Mutating a minibinder against a cyanobacterial sulfotransferase

The target is a sulfotransferase from Cyanobacterium aponinum, possibly just one domain of it: MILGIGLSKTGTKSLKEALQILGYKSLHLPSKQQLFSGNYEAFTDIPAYVYLTQLLTFYSKTRLICTTRNVDTWIESCREHFKPTNNAYFIELRNSVYGQSVFDEIVWRSAYKSHSLRLKVIAHYCNILFLPLESPNKWDLLCDFLNKSKPNVDYPKL

The starting binder has 64 residues: MLTKDEKLIKAFEKAVESSDDDELSEDEEEKILKYLEDMTFNEVMSNPKIAYAFLKFLKKRYKK

In silico complex, binder last:
Amino acid sequence: MILGIGLSKTGTKSLKEALQILGYKSLHLPSKQQLFSGNYEAFTDIPAYVYLTQLLTFYSKTRLICTTRNVDTWIESCREHFKPTNNAYFIELRNSVYGQSVFDEIVWRSAYKSHSLRLKVIAHYCNILFLPLESPNKWDLLCDFLNKSKPNVDYPKL
Amino acid sequence: MLTKDEKLIKAFEKAVESSDDDELSEDEEEKILKYLEDMTFNEVMSNPKIAYAFLKFLKKRYKK
């Protein structure tokens, strides 16, 4: 199993498409049911992070990819993205990651820091790739981590 | 300088490493899995006793 555990707006959709190009049956922003269905080889975005404990216990031989982004540019992207929502699943996910469903810069900066620190702890026990959105070498980093040949296309820009 | 959170996480990692002589039994592993069944990752990692049990499970599963 491959889990993209980066926060939203760190290139999680591009990672899903990159994994699809590499031949993994991948899903971006999975439902809770889809996470445990056994029908996929990879998941990306915050559901994979929120349920990481259950996923690491449910699946064997899990590889982790944490997409990252400069915090200041990430905050501006989040300001545009995290509009108020009535979607119960998105509210639940935001409450779990950030502590509230309504965007606030101070709250999101705190969650960004906590996410980073917790994954540094996990990195002592699990194989994890930190994959910067800003990297010019994303295919090299990803393919070396997965032991795959680089495809003859550009890394997805989404 | 480490923040309060970073100091707490490092103390927790040290506690897990210092208790490394005993592997989890199959019965202990099953109890941990049931206990974690309804908890998010942030809920687990925010509770030192629960996070300790989870990290001990990861050490067993991912040890060489």

The site is mostly helical. One stretch of the target supplies Y49, V50, L52, T53, Q54, L56, T57 and F58, and another supplies R118, L119, V121, I122 and Y125. Around them lie the target's K32, S96, V97, C126 and residues 59 to 62. Nothing here is measured in a lab: the structures and the effects of mutations are all computed. Each mutant is made from, and compared with, the best design so far, called the reference.

N42L, in the binder's third helix, leaves predicted binding essentially unchanged. The asparagine hydrogen-bonds to the target's Y49, R118 and the backbone of S96. Leucine cannot make those bonds, but rests against the target's Y49, V50, V97 and R118, so nonpolar contact may make up for them. The reference keeps N42.

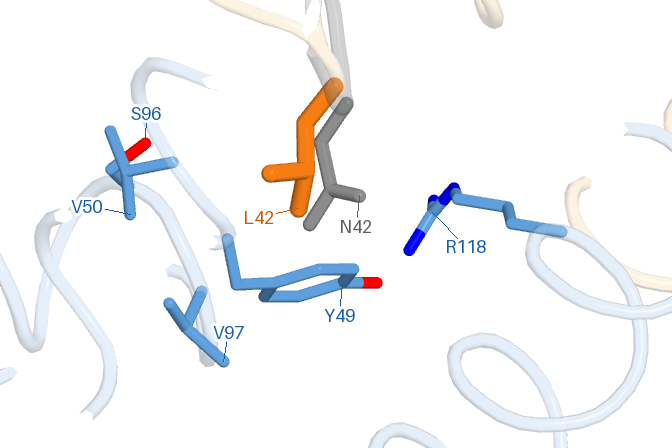
N42L by the target's Y49, V50, S96, V97 and R118, with the old side chain gray, the new one orange and the target blue. Dashes in these pictures mark polar contacts in a single prediction; the discussion ignores those that don't recur across predictions.

T40S, in the loop before that helix, is predicted to be tolerated. Threonine leans on the target's V50, while serine, a methyl group smaller, hydrogen-bonds to the target's S96 instead. The trade looks even, and T40 stays.

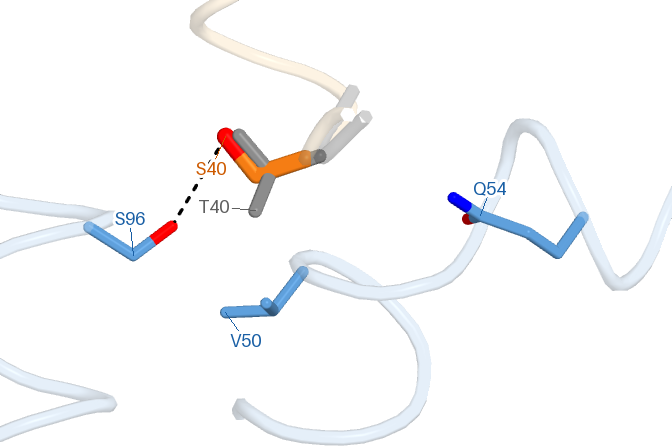
T40S with the target's V50, Q54 and S96.

With E13R+V44E, predicted affinity is far lower. In the reference, E13 on the first helix touches the target's V121 and hydrogen-bonds to its H124, and V44 on the third sits against the target's T53. The mutant cannot be placed reliably, so there are no new contacts to read. A charge in valine's nonpolar spot could be costly, but so could the charge reversal at 13.

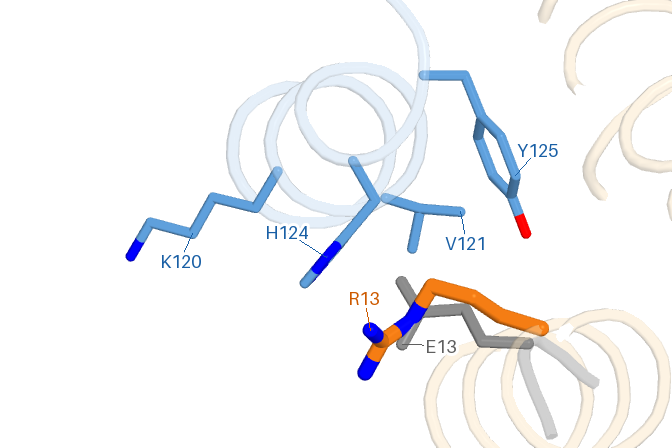
E13R with the target's K120, V121, H124 and Y125.

S46D improves predicted binding. The serine, on the third helix, hydrogen-bonds to the target's R118, and aspartate turns this into a salt bridge. Pairing the arginine with a negative charge is the likely benefit, though the first helix also adjusts, bringing binder L8 against the target's L117 and R118. This mutant becomes the reference.

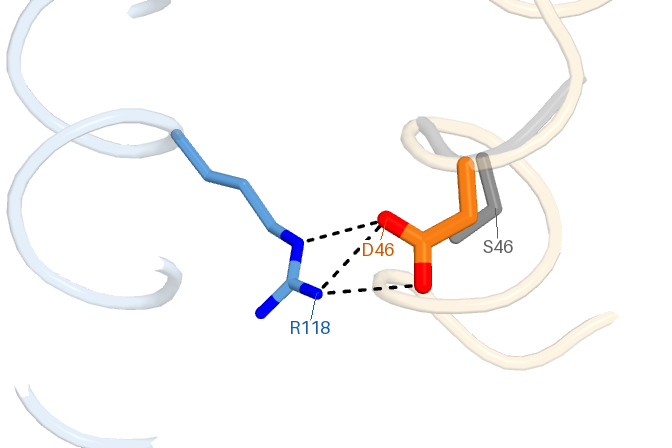
S46D with the target's R118.

A15P+F41E is predicted to be very damaging. Binder F41 sits among the target's Y49, L52, R118, L119 and I122, with a backbone hydrogen bond to V50. Glutamate keeps that bond and adds bonding to the target's T53, but no longer reaches R118, L119 or I122. At position 15, alanine only grazes the target's Y125, whereas proline presses on H124 and Y125. A charge in a greasy pocket and a proline within a helix are both plausible culprits.

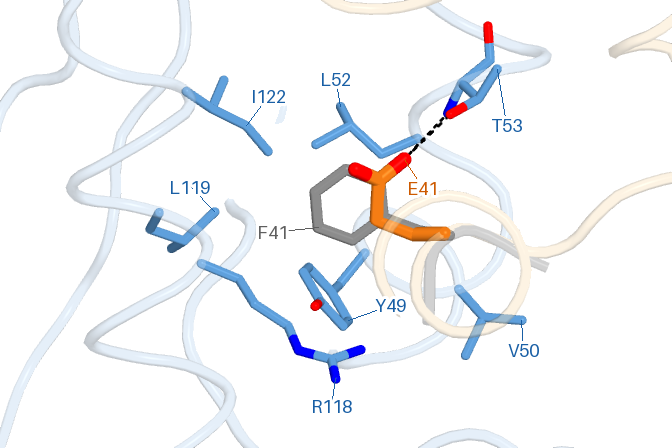
F41E with the target's Y49, V50, L52, T53, R118, L119 and I122.

Predicted binding holds about level with V16H. This first-helix valine touches the target's H124, while the histidine has a backbone hydrogen bond with Y125. The position seems undemanding, and the reference retains valine.

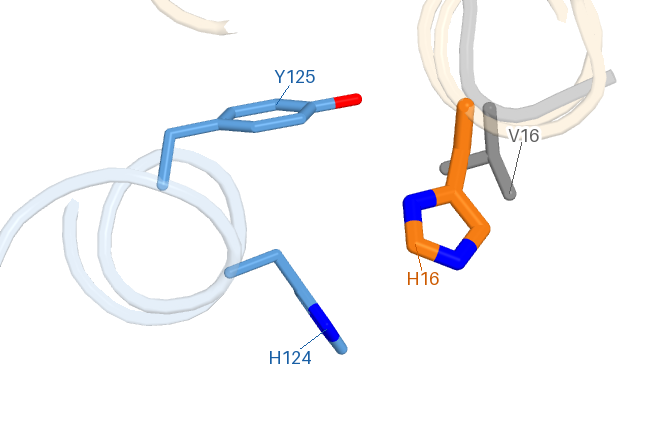
V16H with the target's H124 and Y125.

For K4L+N42D, predicted binding is sharply reduced. Leucine removes a positive charge that sat near the target's R118 and makes no lasting contact itself. Aspartate at 42 still bonds to the target's Y49 and forms a salt bridge with R118, but loses asparagine's bonds to the backbone of S96 and V97. Binder L8 loses its contacts too. Since leucine is tolerated at 42, lost hydrogen bonds alone are a weak explanation. A second acid near D46 may be unwelcome, or K4L may be responsible.

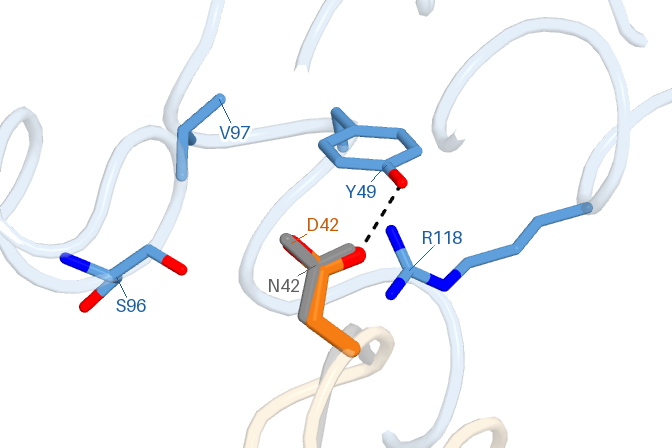
N42D with the target's Y49, S96, V97 and R118.

F41M lowers predicted affinity. Methionine keeps the backbone bond to the target's V50 and still touches Y49, L52 and I122, but loses R118 and L119. As the only mutation here, it suggests that being hydrophobic is not enough: the broad, rigid ring seems to fill this pocket better than a flexible chain.

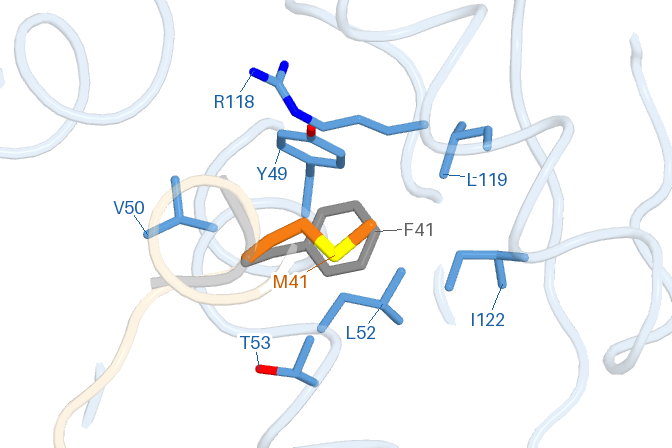
F41M with the target's Y49, V50, L52, T53, R118, L119 and I122.

D5H, early in the first helix, is predicted to be damaging. Aspartate hydrogen-bonds to the target's S114 and touches L117. Histidine lies against K113 and L117 without that bond, which may account for the drop. The reference still differs from the start only by S46D.

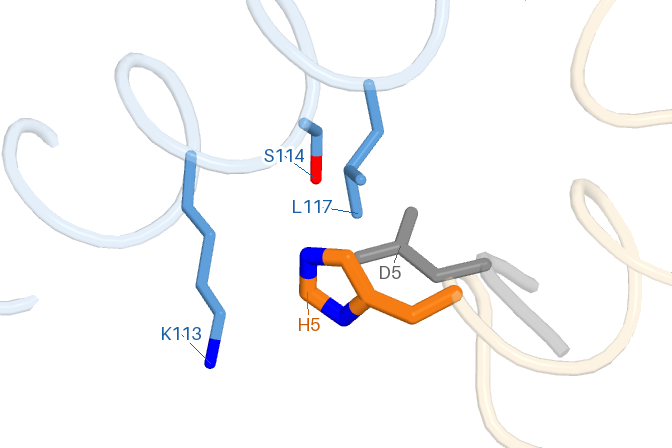
D5H with the target's K113, S114 and L117.

Predicted affinity is higher with F12L. Phenylalanine on the first helix lies against the target's V121, H124 and Y125, whereas leucine has no persistent contact, and binder D5 loses its bond to S114. Meanwhile the second helix gains ground: binder I32 meets the target's T57, and binder L33 reaches the target's Q54 and F58. The smaller side chain may let the binder settle toward that side of the site. F12L joins S46D in the reference.

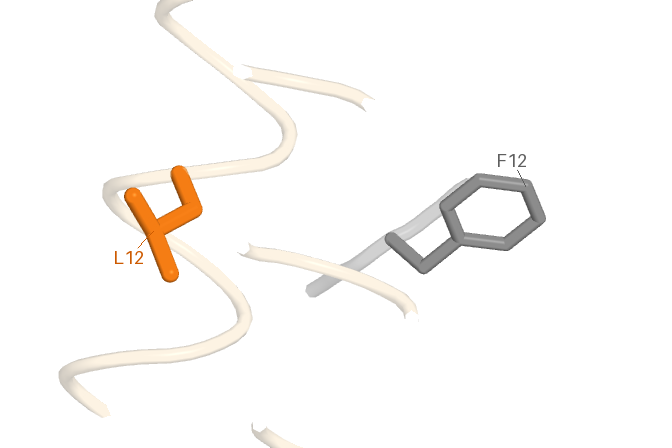
F12L, with the old binder laid onto the new pose and no target residue near enough to draw.

I32Y reduces predicted binding severely. The isoleucine rests on the target's T57, but tyrosine finds no stable partner. Binder L33 loses the target's Q54 and F58, while first-helix contacts return. The bulky ring seems to undo the seating that came with F12L.

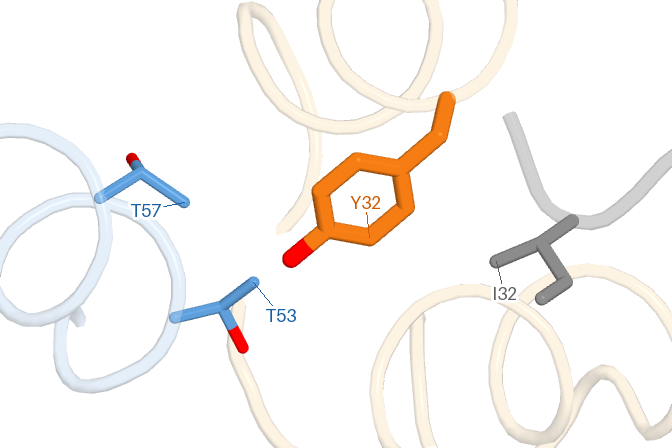
I32Y with the target's T53 and T57, the old binder laid onto the new pose.

L33H+F41I is also predicted to do heavy damage. Binder L33 spans the target's Q54, T57 and F58, while the more polar histidine just brushes T57. Isoleucine at 41 touches the target's V50 and T53 but, like methionine, misses R118 and L119. Two hydrophobic contact points change at once, and either could drive the loss.

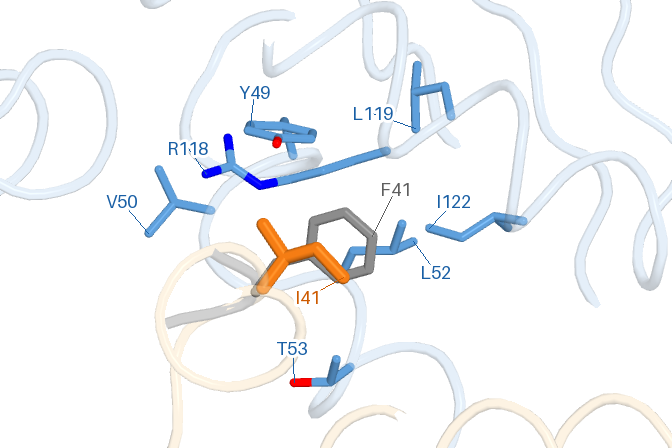
F41I with the target's Y49, V50, L52, T53, R118, L119 and I122.

L36Y+Y62E gives much lower predicted affinity. On the second helix, tyrosine keeps leucine's contact with the target's T53 and the backbone bond to Q54, but stops packing against Q54. Near the binder's tail, Y62 lies on the target's L56 and C126, whereas glutamate hardly reaches Y125. Binder I32 and L33 lose contacts too, so crowding at 36 is a possible cause, though the new charge at 62 may contribute.

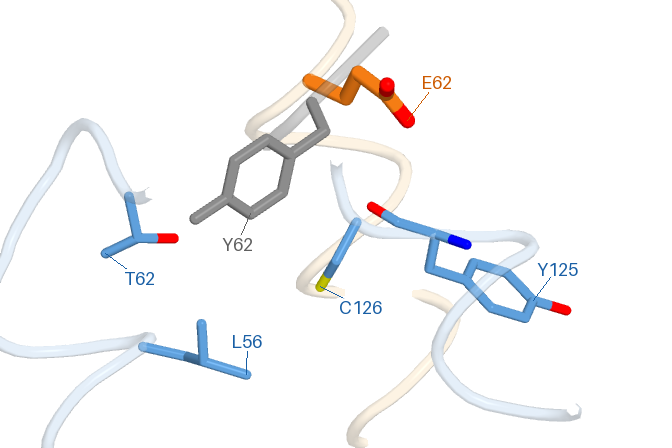
Y62E with the target's L56, T62, Y125 and C126.

Predicted binding is greatly reduced by F41L+F54Y. Leucine at 41 again falls short of the target's R118 and L119. Binder F54, on the fourth helix, touches the target's T53 and L56, and with a hydroxyl added it keeps only T53. The second helix also loosens. The result fits a preference for phenylalanine at 41, but the mutations' shares cannot be separated.

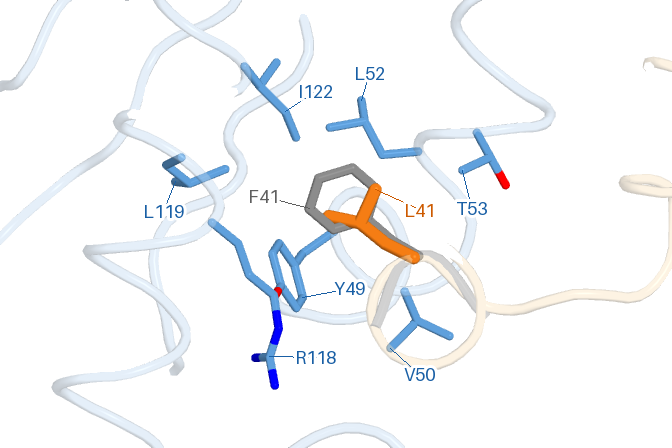
F41L with the target's Y49, V50, L52, T53, R118, L119 and I122.

E29P makes no real difference to predicted binding. This second-helix glutamate only skims the target's T57 and F58, and proline skims T57, so there is probably little to lose. It is not carried forward.

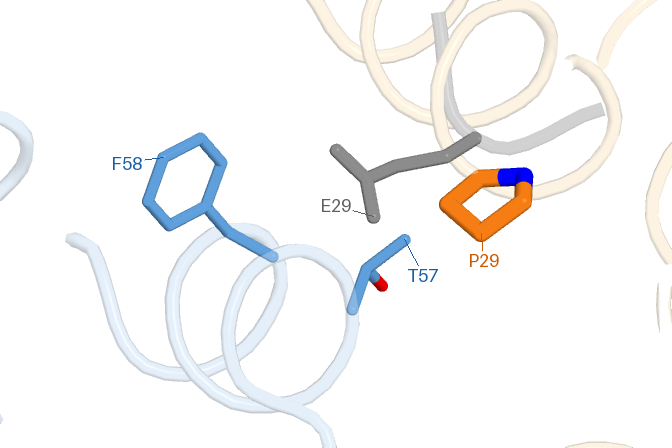
E29P with the target's T57 and F58.

R61F+Y62Q is predicted to be advantageous. Binder R61 hydrogen-bonds to the backbone of the target's L56, T57 and Y59, while phenylalanine scarcely touches S60. Glutamine at 62 gives up tyrosine's packing and bonds to the backbone of the target's L56, Y59 and S60, as well as to its T62. Binder K63 also gains a backbone-to-backbone bond with the target's S60. Unlike glutamate, glutamine can donate hydrogen bonds, which may let it take over the arginine's role. Neither mutation is tried alone, so both share the credit and enter the reference.

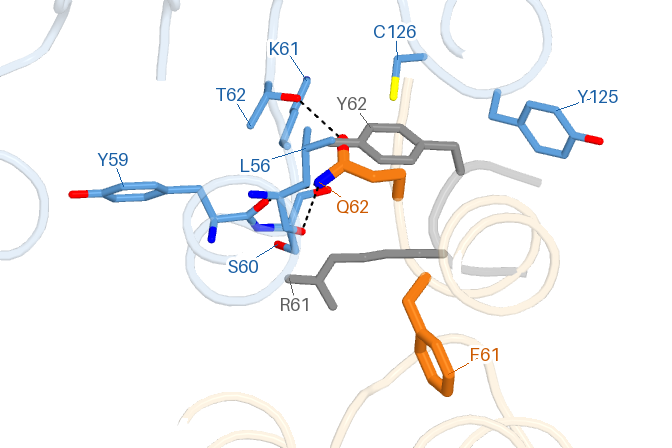
R61F+Y62Q with the target's L56, Y59, S60, K61, T62, Y125 and C126.

With M39Y, predicted binding is about the same. This loop residue bonds to the target's Q54 through backbone in both versions, which likely explains why the side chain matters little. The reference keeps methionine.

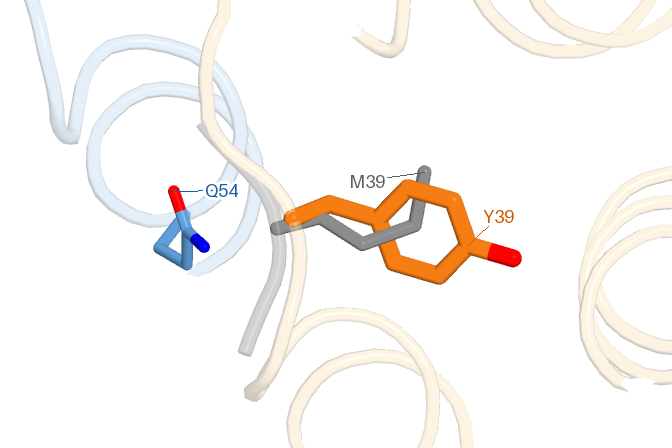
M39Y with the target's Q54.

L36V+K59Q is predicted to be highly damaging. Glutamine at 59, on the fourth helix, touches the target's Y125 just as lysine does. Valine at 36 keeps the target's T53 and the backbone bond to Q54 but no longer packs on Q54, and binder I32 and L33 again lose contacts. This echoes the mutant with tyrosine at 36 and hints that leucine's shape matters, though neither mutant isolates it.

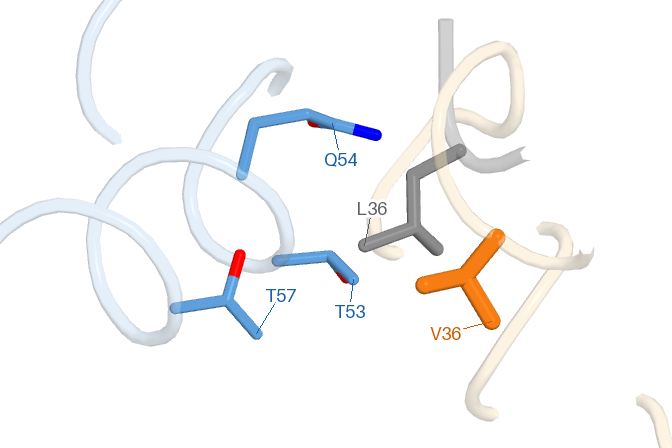
L36V with the target's T53, Q54 and T57.

The best design overall carries F12L+S46D+R61F+Y62Q. Its predicted binding is much improved over the start, and its interface is modelled with confidence: MLTKDEKLIKALEKAVESSDDDELSEDEEEKILKYLEDMTFNEVMDNPKIAYAFLKFLKKFQKK

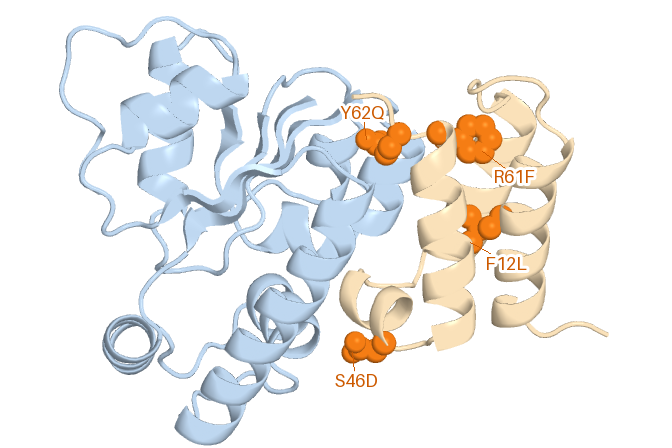
The final complex, with the target pale blue, the binder pale orange and side chains that differ from the start as orange spheres.

The predictions favor a binder anchored by phenylalanine at 41, in the pocket of the target's Y49, L52, R118, L119 and I122. Every mutant that replaces it fares worse, although only methionine is tested alone. Nearby, they favor aspartate at 46 to pair with the target's R118, and accept neutral asparagine or leucine at 42.

They also favor aliphatic side chains at binder positions 32, 33 and 36, lying along the target's T53, Q54, T57 and F58, with leucine rather than phenylalanine at 12. Binder V44, M45, F54, L55, F57 and L58 complete the hydrophobic face, though none is mutated alone. At the tail, glutamine at 62 together with phenylalanine at 61 suits the target's exposed backbone around Y59 and S60. Positions 16, 29, 39 and 40 accept the substitutions tried. The predictions argue against a bulky ring at 32, histidine at 5 and, more tentatively, new charges in the hydrophobic face or anything that pulls the second helix off the target.